The target, a YCII-related domain-containing protein from an unclassified Sphingomonas: MRNYFCKYIPPRPDFMDTLTAEEAGLLMDQRAWQSDLFSRNVIVACGPVLDPTGSYGMAIYSIPESHDIAAITVLDPMVQAKIGHYEHFPLLELTACSGSHAAI

The starting binder, a nanobody (VHH): QVQLVESGGGLVQPGGSLRLSCVDSRSIISTYDSNWYRQAPGKERELVAALSDKGRTGYADSVKGRFTISRDNAKNTVYLQMRDLKPEDTAVYYCNLINIYKLGDNPWGQGTQVTVSS

Predicted starting complex, target first:
Amino acid sequence: MRNYFCKYIPPRPDFMDTLTAEEAGLLMDQRAWQSDLFSRNVIVACGPVLDPTGSYGMAIYSIPESHDIAAITVLDPMVQAKIGHYEHFPLLELTACSGSHAAI
Amino acid sequence: QVQLVESGGGLVQPGGSLRLSCVDSRSIISTYDSNWYRQAPGKERELVAALSDKGRTGYADSVKGRFTISRDNAKNTVYLQMRDLKPEDTAVYYCNLINIYKLGDNPWGQGTQVTVSS
Repeated sequence: MRNYFCKYIPPRPDFMDTLTAEEAGLLMDQRAWQSDLFSRNVIVACGPVLDPTGSYGMAIYSIPESHDIAAITVLDPMVQAKIGHYEHFPLLELTACSGSHAAI
Repeated sequence: QVQLVESGGGLVQPGGSLRLSCVDSRSIISTYDSNWYRQAPGKERELVAALSDKGRTGYADSVKGRFTISRDNAKNTVYLQMRDLKPEDTAVYYCNLINIYKLGDNPWGQGTQVTVSS
């Protein structure tokens, strides 16, 4: 298994405050897509990061070493609409709580 | 091991069309994510298109609107329909199957050459 820290970078710093109707709909589809990956243990943790220089979405992926992280994140409906982009960073190490206790 | 056979490459003029095929001998295509990559001489292999096992599609920006990934589960075949081809699309094209739920077998094809004349 290989772990990735992935950032979804919105197209502008005030994105959540200035959503268009189209962007709000895409954000809901992105959430559904991420929830599916979470239910399949492909995403092991995710959430919005409040950063004064520009907030972003983060997700930690756990995938087999032979897999390509870009082949997963390209499926993000925001990316397909050309709204925002991803940065991928391999984690050298991941220490986390046991998944058997984490969430339902 | 799994064998994937890519076909449908060739020499085509700019603005032309080709359809690439990737046939899976093990009939596992319906349970895997399917991807097309390309590699031009002197460049790294790059993702071109992705198709999830649930039917979501994704494309590299350079090919959006021109390329379409699809599959036919009855024929165990993944397709890449390429339209409005450009000289920069010249590359060896590879298909790849990924099971994102388990370790192990992620087969690659041997590739098919696409040359867009200039």

The site was largely helical. On the target, Asp29, Trp33, Asp36 and Arg40 formed a charged and aromatic flank, Ala71, Val74 and Leu75 made a nonpolar patch near Gln80, and a loop from Pro64 to Asp68 lay near Met1. The nanobody met the flank chiefly with CDR2, the patch with CDR2 and framework, and the loop chiefly with CDR3. Its residues are numbered sequentially, not by an antibody scheme.

Every structure and outcome here was computed, and no binding was measured. Each variant was made from the incumbent, the best nanobody up to that point, and compared with it.

With Asp53→Phe in CDR2, the modelled interface deteriorated. The aspartate had formed a salt bridge with the target's Arg40, which a phenyl ring cannot do. The variant could not be placed reliably on the target, so the missing charge pair was only a likely explanation.

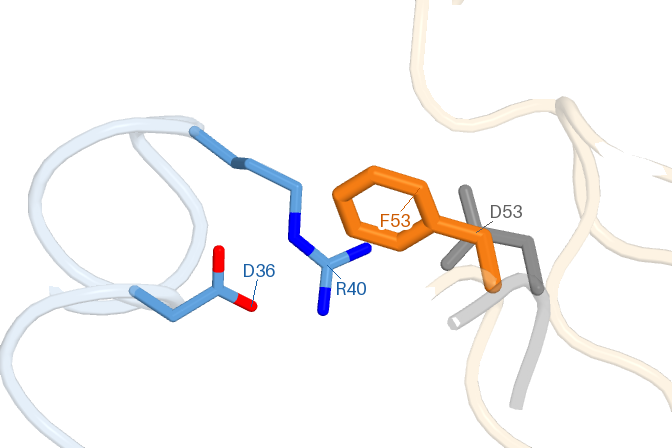
Asp53→Phe beside the target's Asp36 and Arg40, with the old side chain gray, the new one orange and target residues blue. Throughout, dashed lines are the polar contacts of just the one model drawn; only those that persist from model to model count as bonds in the text.

The CDR2 pair Arg56→Val and Thr57→Val ranked lower. Arg56 had paired with the target's Asp29 and lain against its Trp33, whereas Thr57 only grazed the target. Valine has neither the charge nor the reach of arginine, but with two mutations and an uncertain binding geometry, the cause remained open.

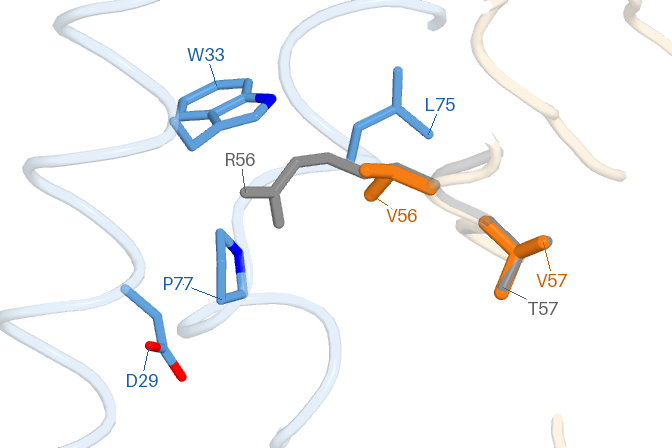
Arg56→Val and Thr57→Val with the target's Asp29, Trp33, Leu75 and Pro77.

Predicted affinity fell with Ser52→Tyr. This small CDR2 residue had just brushed the target's Leu75, and its replacement left no dependable model of the complex. There may have been too little room for an aromatic ring.

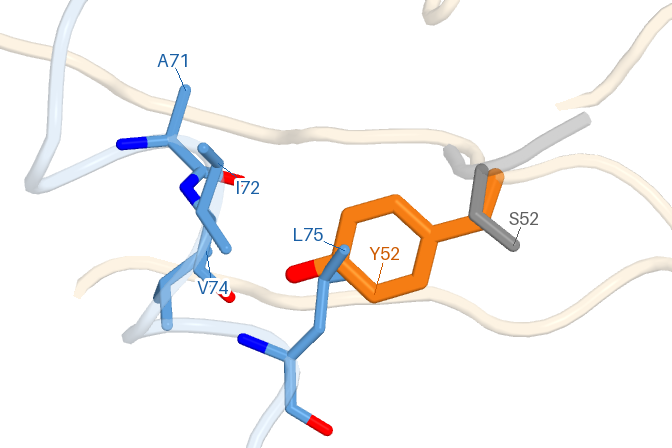
Ser52→Tyr, laid onto the earlier design's pose, near the target's Ala71, Ile72, Val74 and Leu75.

Ser52→Asp together with Arg56→Lys was inferior by the score, and its placement was uncertain. The first mutation would bring a carboxylate near the target's nonpolar Leu75. The second kept a positive charge but removed the flat guanidinium group, which suits aromatic neighbours such as the target's Trp33. Either could have been responsible.

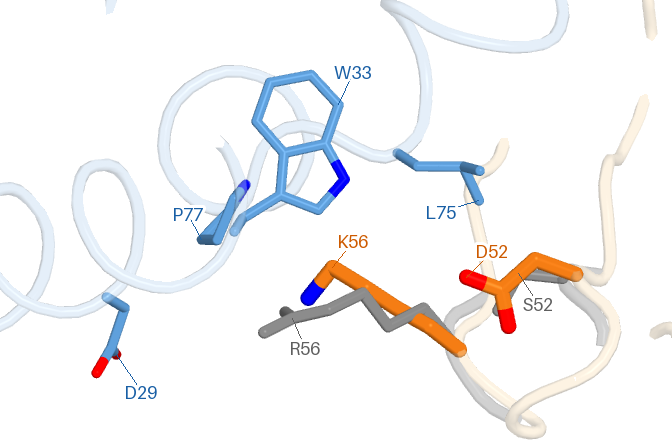
Arg56→Lys and Ser52→Asp with the target's Asp29, Trp33, Leu75 and Pro77.

Leu103→Glu in CDR3 raised predicted affinity sharply. Leucine had rested against the target's Met1 and Pro64. Glutamate kept both contacts and added hydrogen bonds to the backbone of the target's Met1 and Glu65, which apparently outweighed the loss of a backbone hydrogen bond from the binder's Asn99 to the target's His67. This variant became the incumbent.

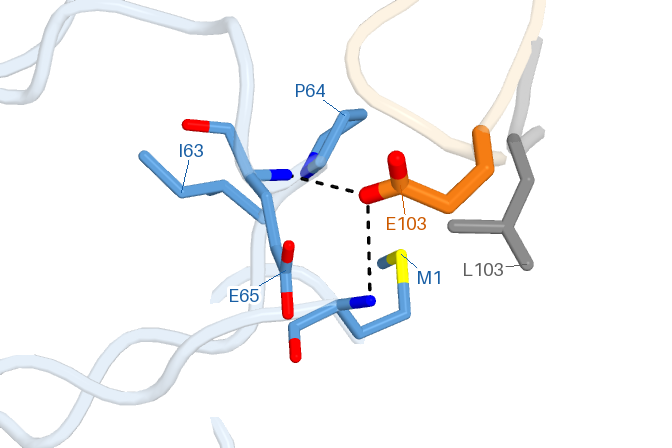
Leu103→Glu among the target's Met1, Ile63, Pro64 and Glu65.

The charge reversal Lys54→Asp in CDR2 ranked lower. Lysine had lain against the target's like-charged Arg40, and aspartate made a salt bridge there instead. However, it also sat close to the target's Asp36, and the binder's Arg56 lost its bridge to the target's Asp29. One repulsion seemed to have been exchanged for another.

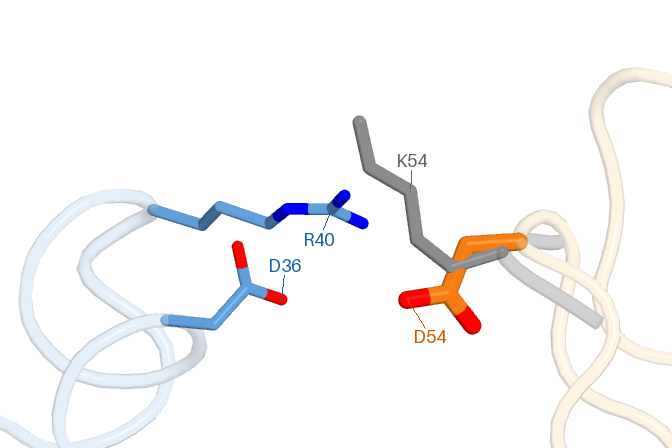
Lys54→Asp with the target's Asp36 and Arg40.

The modelled interface deteriorated severely with Gly58→Ala in CDR2. Glycine had made glancing contact with the target's Val74, Leu75 and Gln80, and one added methyl group left the complex without a trustworthy arrangement. This suggested a very close approach, or a backbone shape that favored glycine.

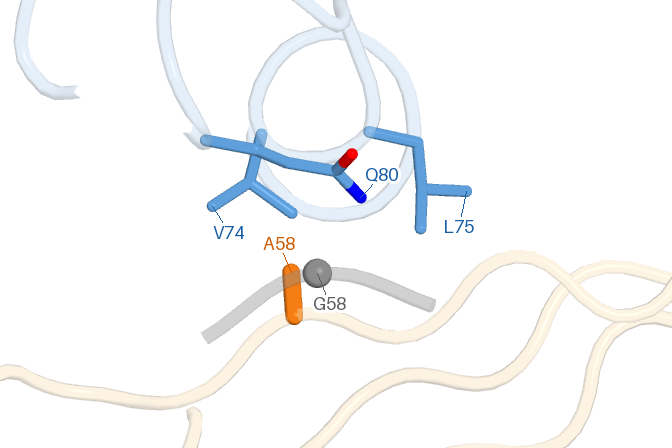
Gly58→Ala facing the target's Val74, Leu75 and Gln80.

Ala50→Asp in CDR2, combined with the reversion Glu103→Leu, ranked much lower and gave no reliable complex. Ala50 had bordered the target's Ala71, Val74 and Leu75, where a charge would probably be costly to bury. Leucine, meanwhile, could not reproduce the hydrogen bonds of Glu103, so the blame could not be divided.

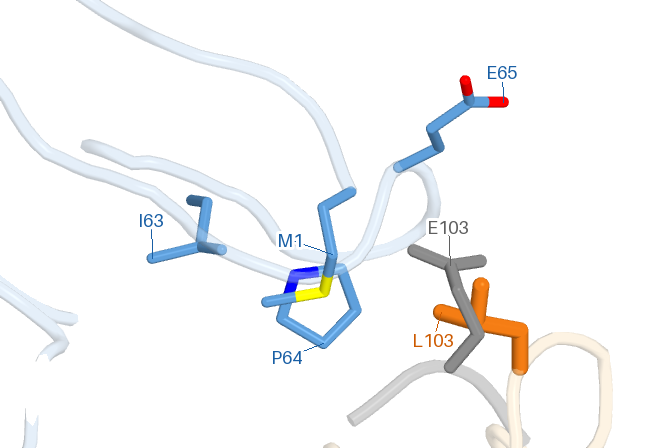
Glu103→Leu, laid onto the earlier design's pose, with the target's Met1, Ile63, Pro64 and Glu65.

Arg56→Met with Thr57→Gln left predicted affinity essentially unchanged, and the incumbent stayed. Methionine gave up the salt bridge to the target's Asp29 but still lay against its Trp33, while position 57 remained peripheral. Elsewhere, the binder's Asp33 gained a hydrogen bond to the target's His67, and the binder's Glu103 lost its packing against the target's Met1. The Asp29 bridge thus appeared dispensable in this combination.

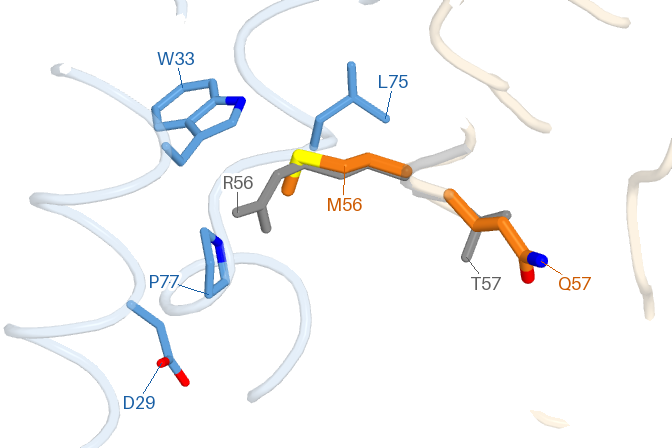
Arg56→Met and Thr57→Gln with the target's Asp29, Trp33, Leu75 and Pro77.

Tyr101→Glu in CDR3 was superior by the score. Tyrosine had hydrogen-bonded to the target's Arg40 and leaned on both that residue and Val42. Glutamate gave up Val42 but stayed against Arg40 and formed a salt bridge with it, while the binder's Lys54 ceased to pack against that arginine. Charge pairing seemed worth more than the ring, and the mutation was carried forward.

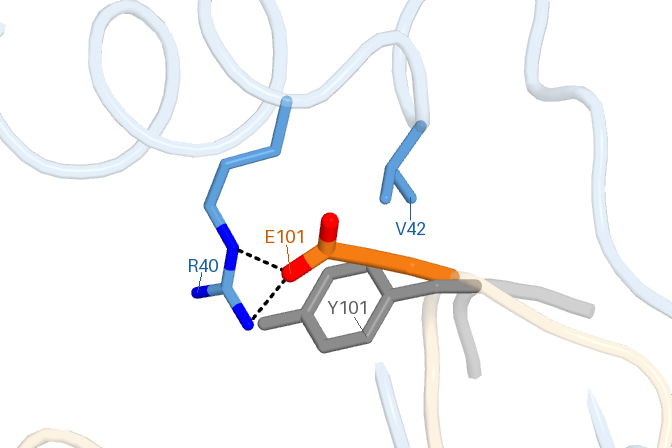
Tyr101→Glu beside the target's Arg40 and Val42.

Predicted affinity fell when Tyr59→Gly in CDR2 was paired with Ile100→Val in CDR3. Position 59 kept its backbone hydrogen bond to the target's Gln80, and position 100 still touched the target's Val42. The binder's Asp61 gained a salt bridge to the target's Lys82, while the binder's Lys64 lost a hydrogen bond to the Gln80 backbone. These exchanges did not clearly explain the decline.

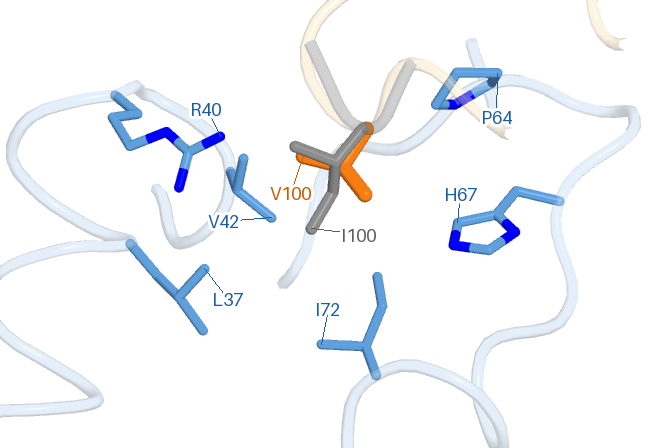
Ile100→Val among the target's Leu37, Arg40, Val42, Pro64, His67 and Ile72.

With Asn35→Val in CDR1 and Tyr59→Phe, the modelled interface improved. Asparagine had scarcely reached the target's Ala71, whereas valine settled against it, a plausible nonpolar match. Phenylalanine preserved the backbone hydrogen bond to the target's Gln80. Smaller contacts came and went elsewhere, and neither mutation could be credited alone. Both entered the incumbent.

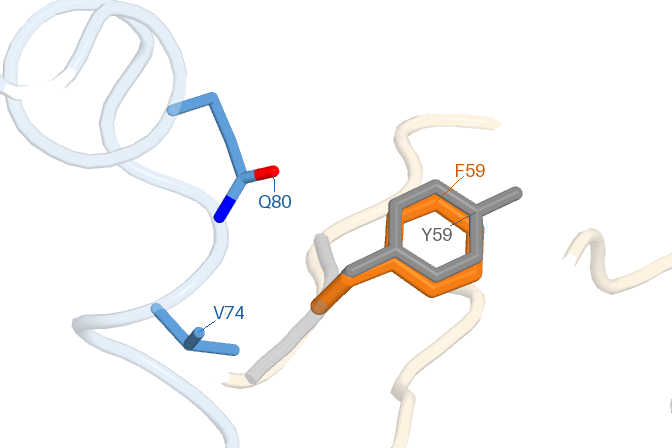
Tyr59→Phe near the target's Val74 and Gln80.

Thr57→Val with Glu103→Tyr was markedly inferior by the score. Position 57 stayed at the margin, but tyrosine retained only the contact with the target's Met1 and neither of glutamate's hydrogen bonds. The binder's Tyr37 and Phe59 also lost hydrogen bonds, to the target's Asp68 and Gln80 respectively. Position 103 was the likelier cause, even though its glutamate had sat near the like charge of the target's Glu65.

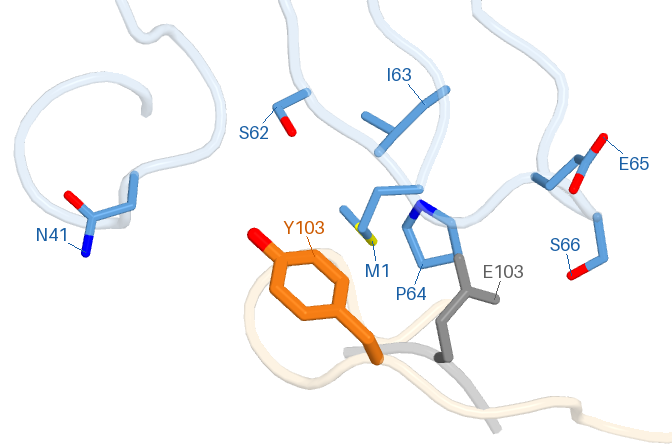
Glu103→Tyr near the target's Met1 and its Ser62 to Ser66 segment.

Gly58→Leu sent predicted affinity steeply down, and no credible binding geometry emerged. Leucine's nonpolar character might have suited the target's Val74 and Leu75, but as with alanine, any side chain here seemed to be an obstacle.

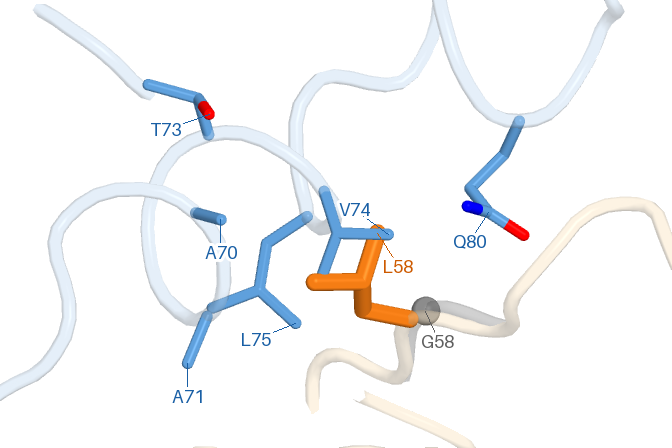
Gly58→Leu, laid onto the earlier design's pose, near the target's Ala71, Val74, Leu75 and Gln80.

Phe59→Leu together with Ile98→Lys in CDR3 ranked higher. Leucine maintained the backbone hydrogen bond to the target's Gln80. Where isoleucine had touched only the target's His67, lysine also reached its Asp68 and hydrogen-bonded to its Ser66 backbone. A long chain with a positive tip plausibly suited this polar, acidic loop, although its effect was not isolated. The pair was kept.

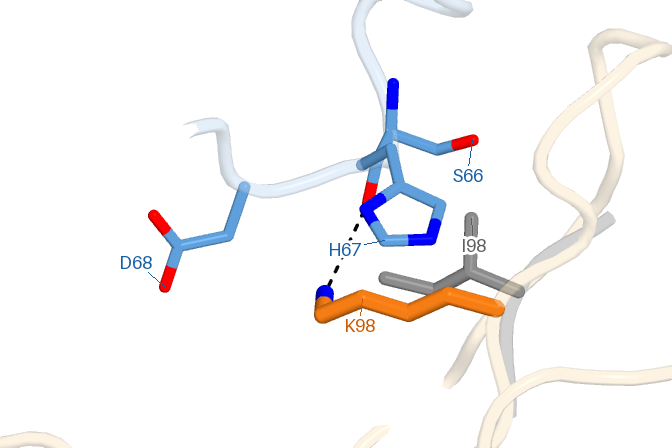
Ile98→Lys along the target's Ser66, His67 and Asp68.

Asp33→Ser in CDR1 with Glu103→Leu made the modelled interface deteriorate greatly. Aspartate had hydrogen-bonded to the target's His67, which serine hardly reached. Leucine still touched the target's Pro64 but forfeited the hydrogen bonds to its Met1 and Glu65 backbone. Two polar attachments disappeared together, and both losses may have mattered.

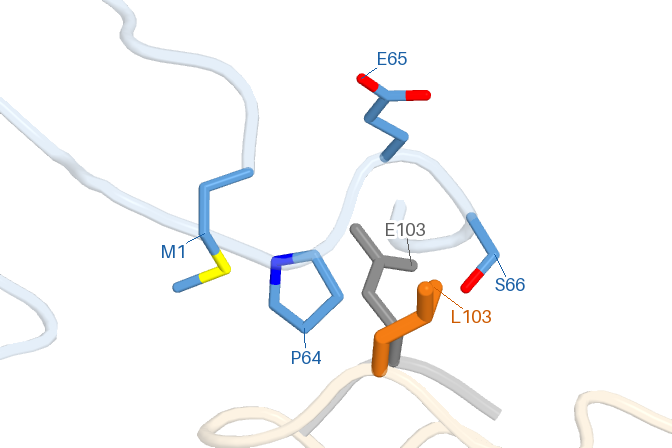
Glu103→Leu with the target's Met1, Pro64, Glu65 and Ser66.

Gly58→Arg ranked far below the incumbent, with no dependable placement on the target. A long, charged side chain fared poorly beside the target's Val74 and Leu75, just as the nonpolar ones had, which pointed to space or backbone shape as the constraint.

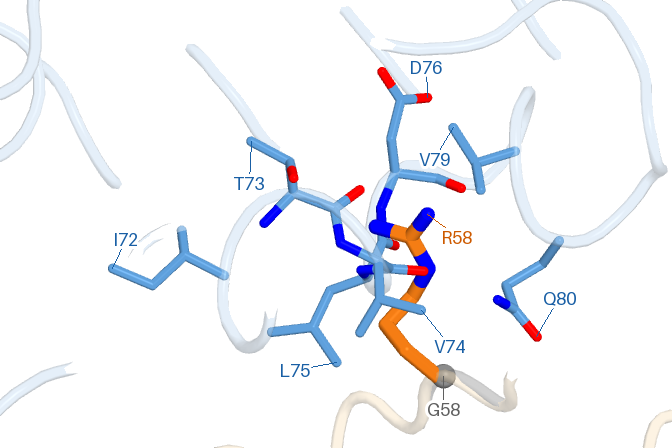
Gly58→Arg, laid onto the earlier design's pose, near the target's Val74, Leu75, Asp76 and Gln80.

Predicted affinity fell with Ile100→Tyr. Isoleucine had nestled against the target's Val42, His67 and Ile72. Tyrosine kept these neighbours and extended to the target's Arg40, but the binder's Glu101 lost its salt bridge to that arginine, and the binder's Lys98 lost contact with the target's Asp68. The larger ring appeared to gain one contact by displacing better ones.

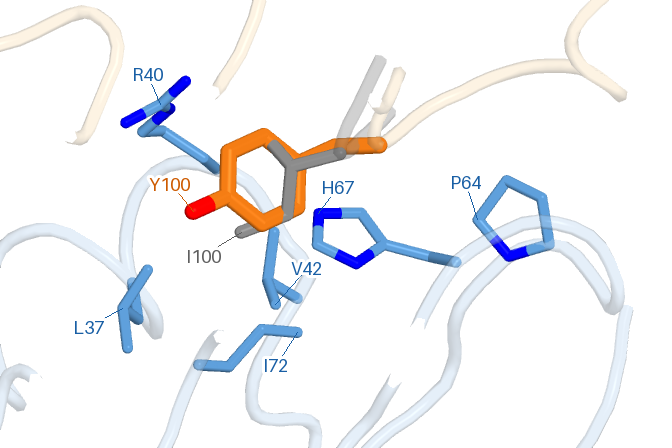
Ile100→Tyr among the target's Leu37, Arg40, Val42, Pro64, His67 and Ile72.

The best design overall carried Asn35→Val, Tyr59→Leu, Ile98→Lys, Tyr101→Glu and Leu103→Glu. It ranked far higher than the starting nanobody, and its interface was predicted with confidence.

Its sequence: QVQLVESGGGLVQPGGSLRLSCVDSRSIISTYDSVWYRQAPGKERELVAALSDKGRTGLADSVKGRFTISRDNAKNTVYLQMRDLKPEDTAVYYCNLKNIEKEGDNPWGQGTQVTVSS

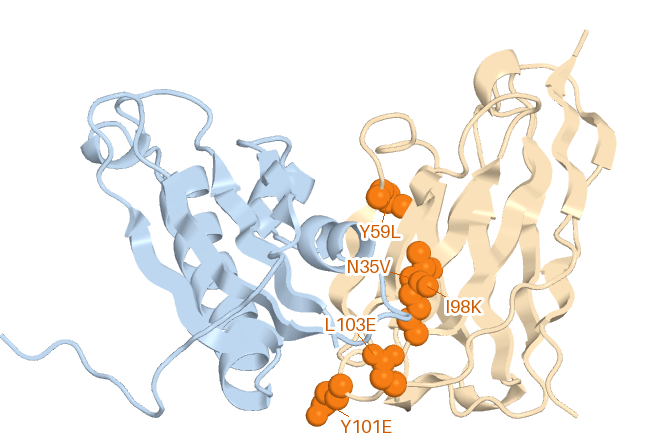
The final complex, with the target pale blue, the binder pale orange and the side chains that differ from the start as orange spheres.

The predictions favored a binder with polar attachments around a close nonpolar fit. The clearest single gain was glutamate at binder position 103, bonded to the backbone of the target's Met1 and Glu65. The target's Arg40 was best served by acidic side chains at binder positions 53 and 101. Its Ser66 to Asp68 stretch was held by the binder's Asp33, Tyr37, Lys98 and Asn106, although none of these was tested alone.

The target's nonpolar patch was met by the binder's Val35, Leu47 and Ala50, and its Val42 and Ile72 by a medium-sized aliphatic residue, the binder's Ile100. Position 56 seemed to need a long side chain against the target's Trp33 more than it needed a charge. Position 59 bonded to the target's Gln80 through the backbone and accommodated tyrosine, phenylalanine or leucine.

Above all, the predictions argued against replacing the binder's Gly58 or losing its Glu103. They also disfavored aromatic rings at binder positions 52, 53 and 100, and aspartate at 54, next to the target's Asp36. With less certainty, because those mutations came in pairs, they discouraged aspartate at 50 or 52, beside the target's Leu75.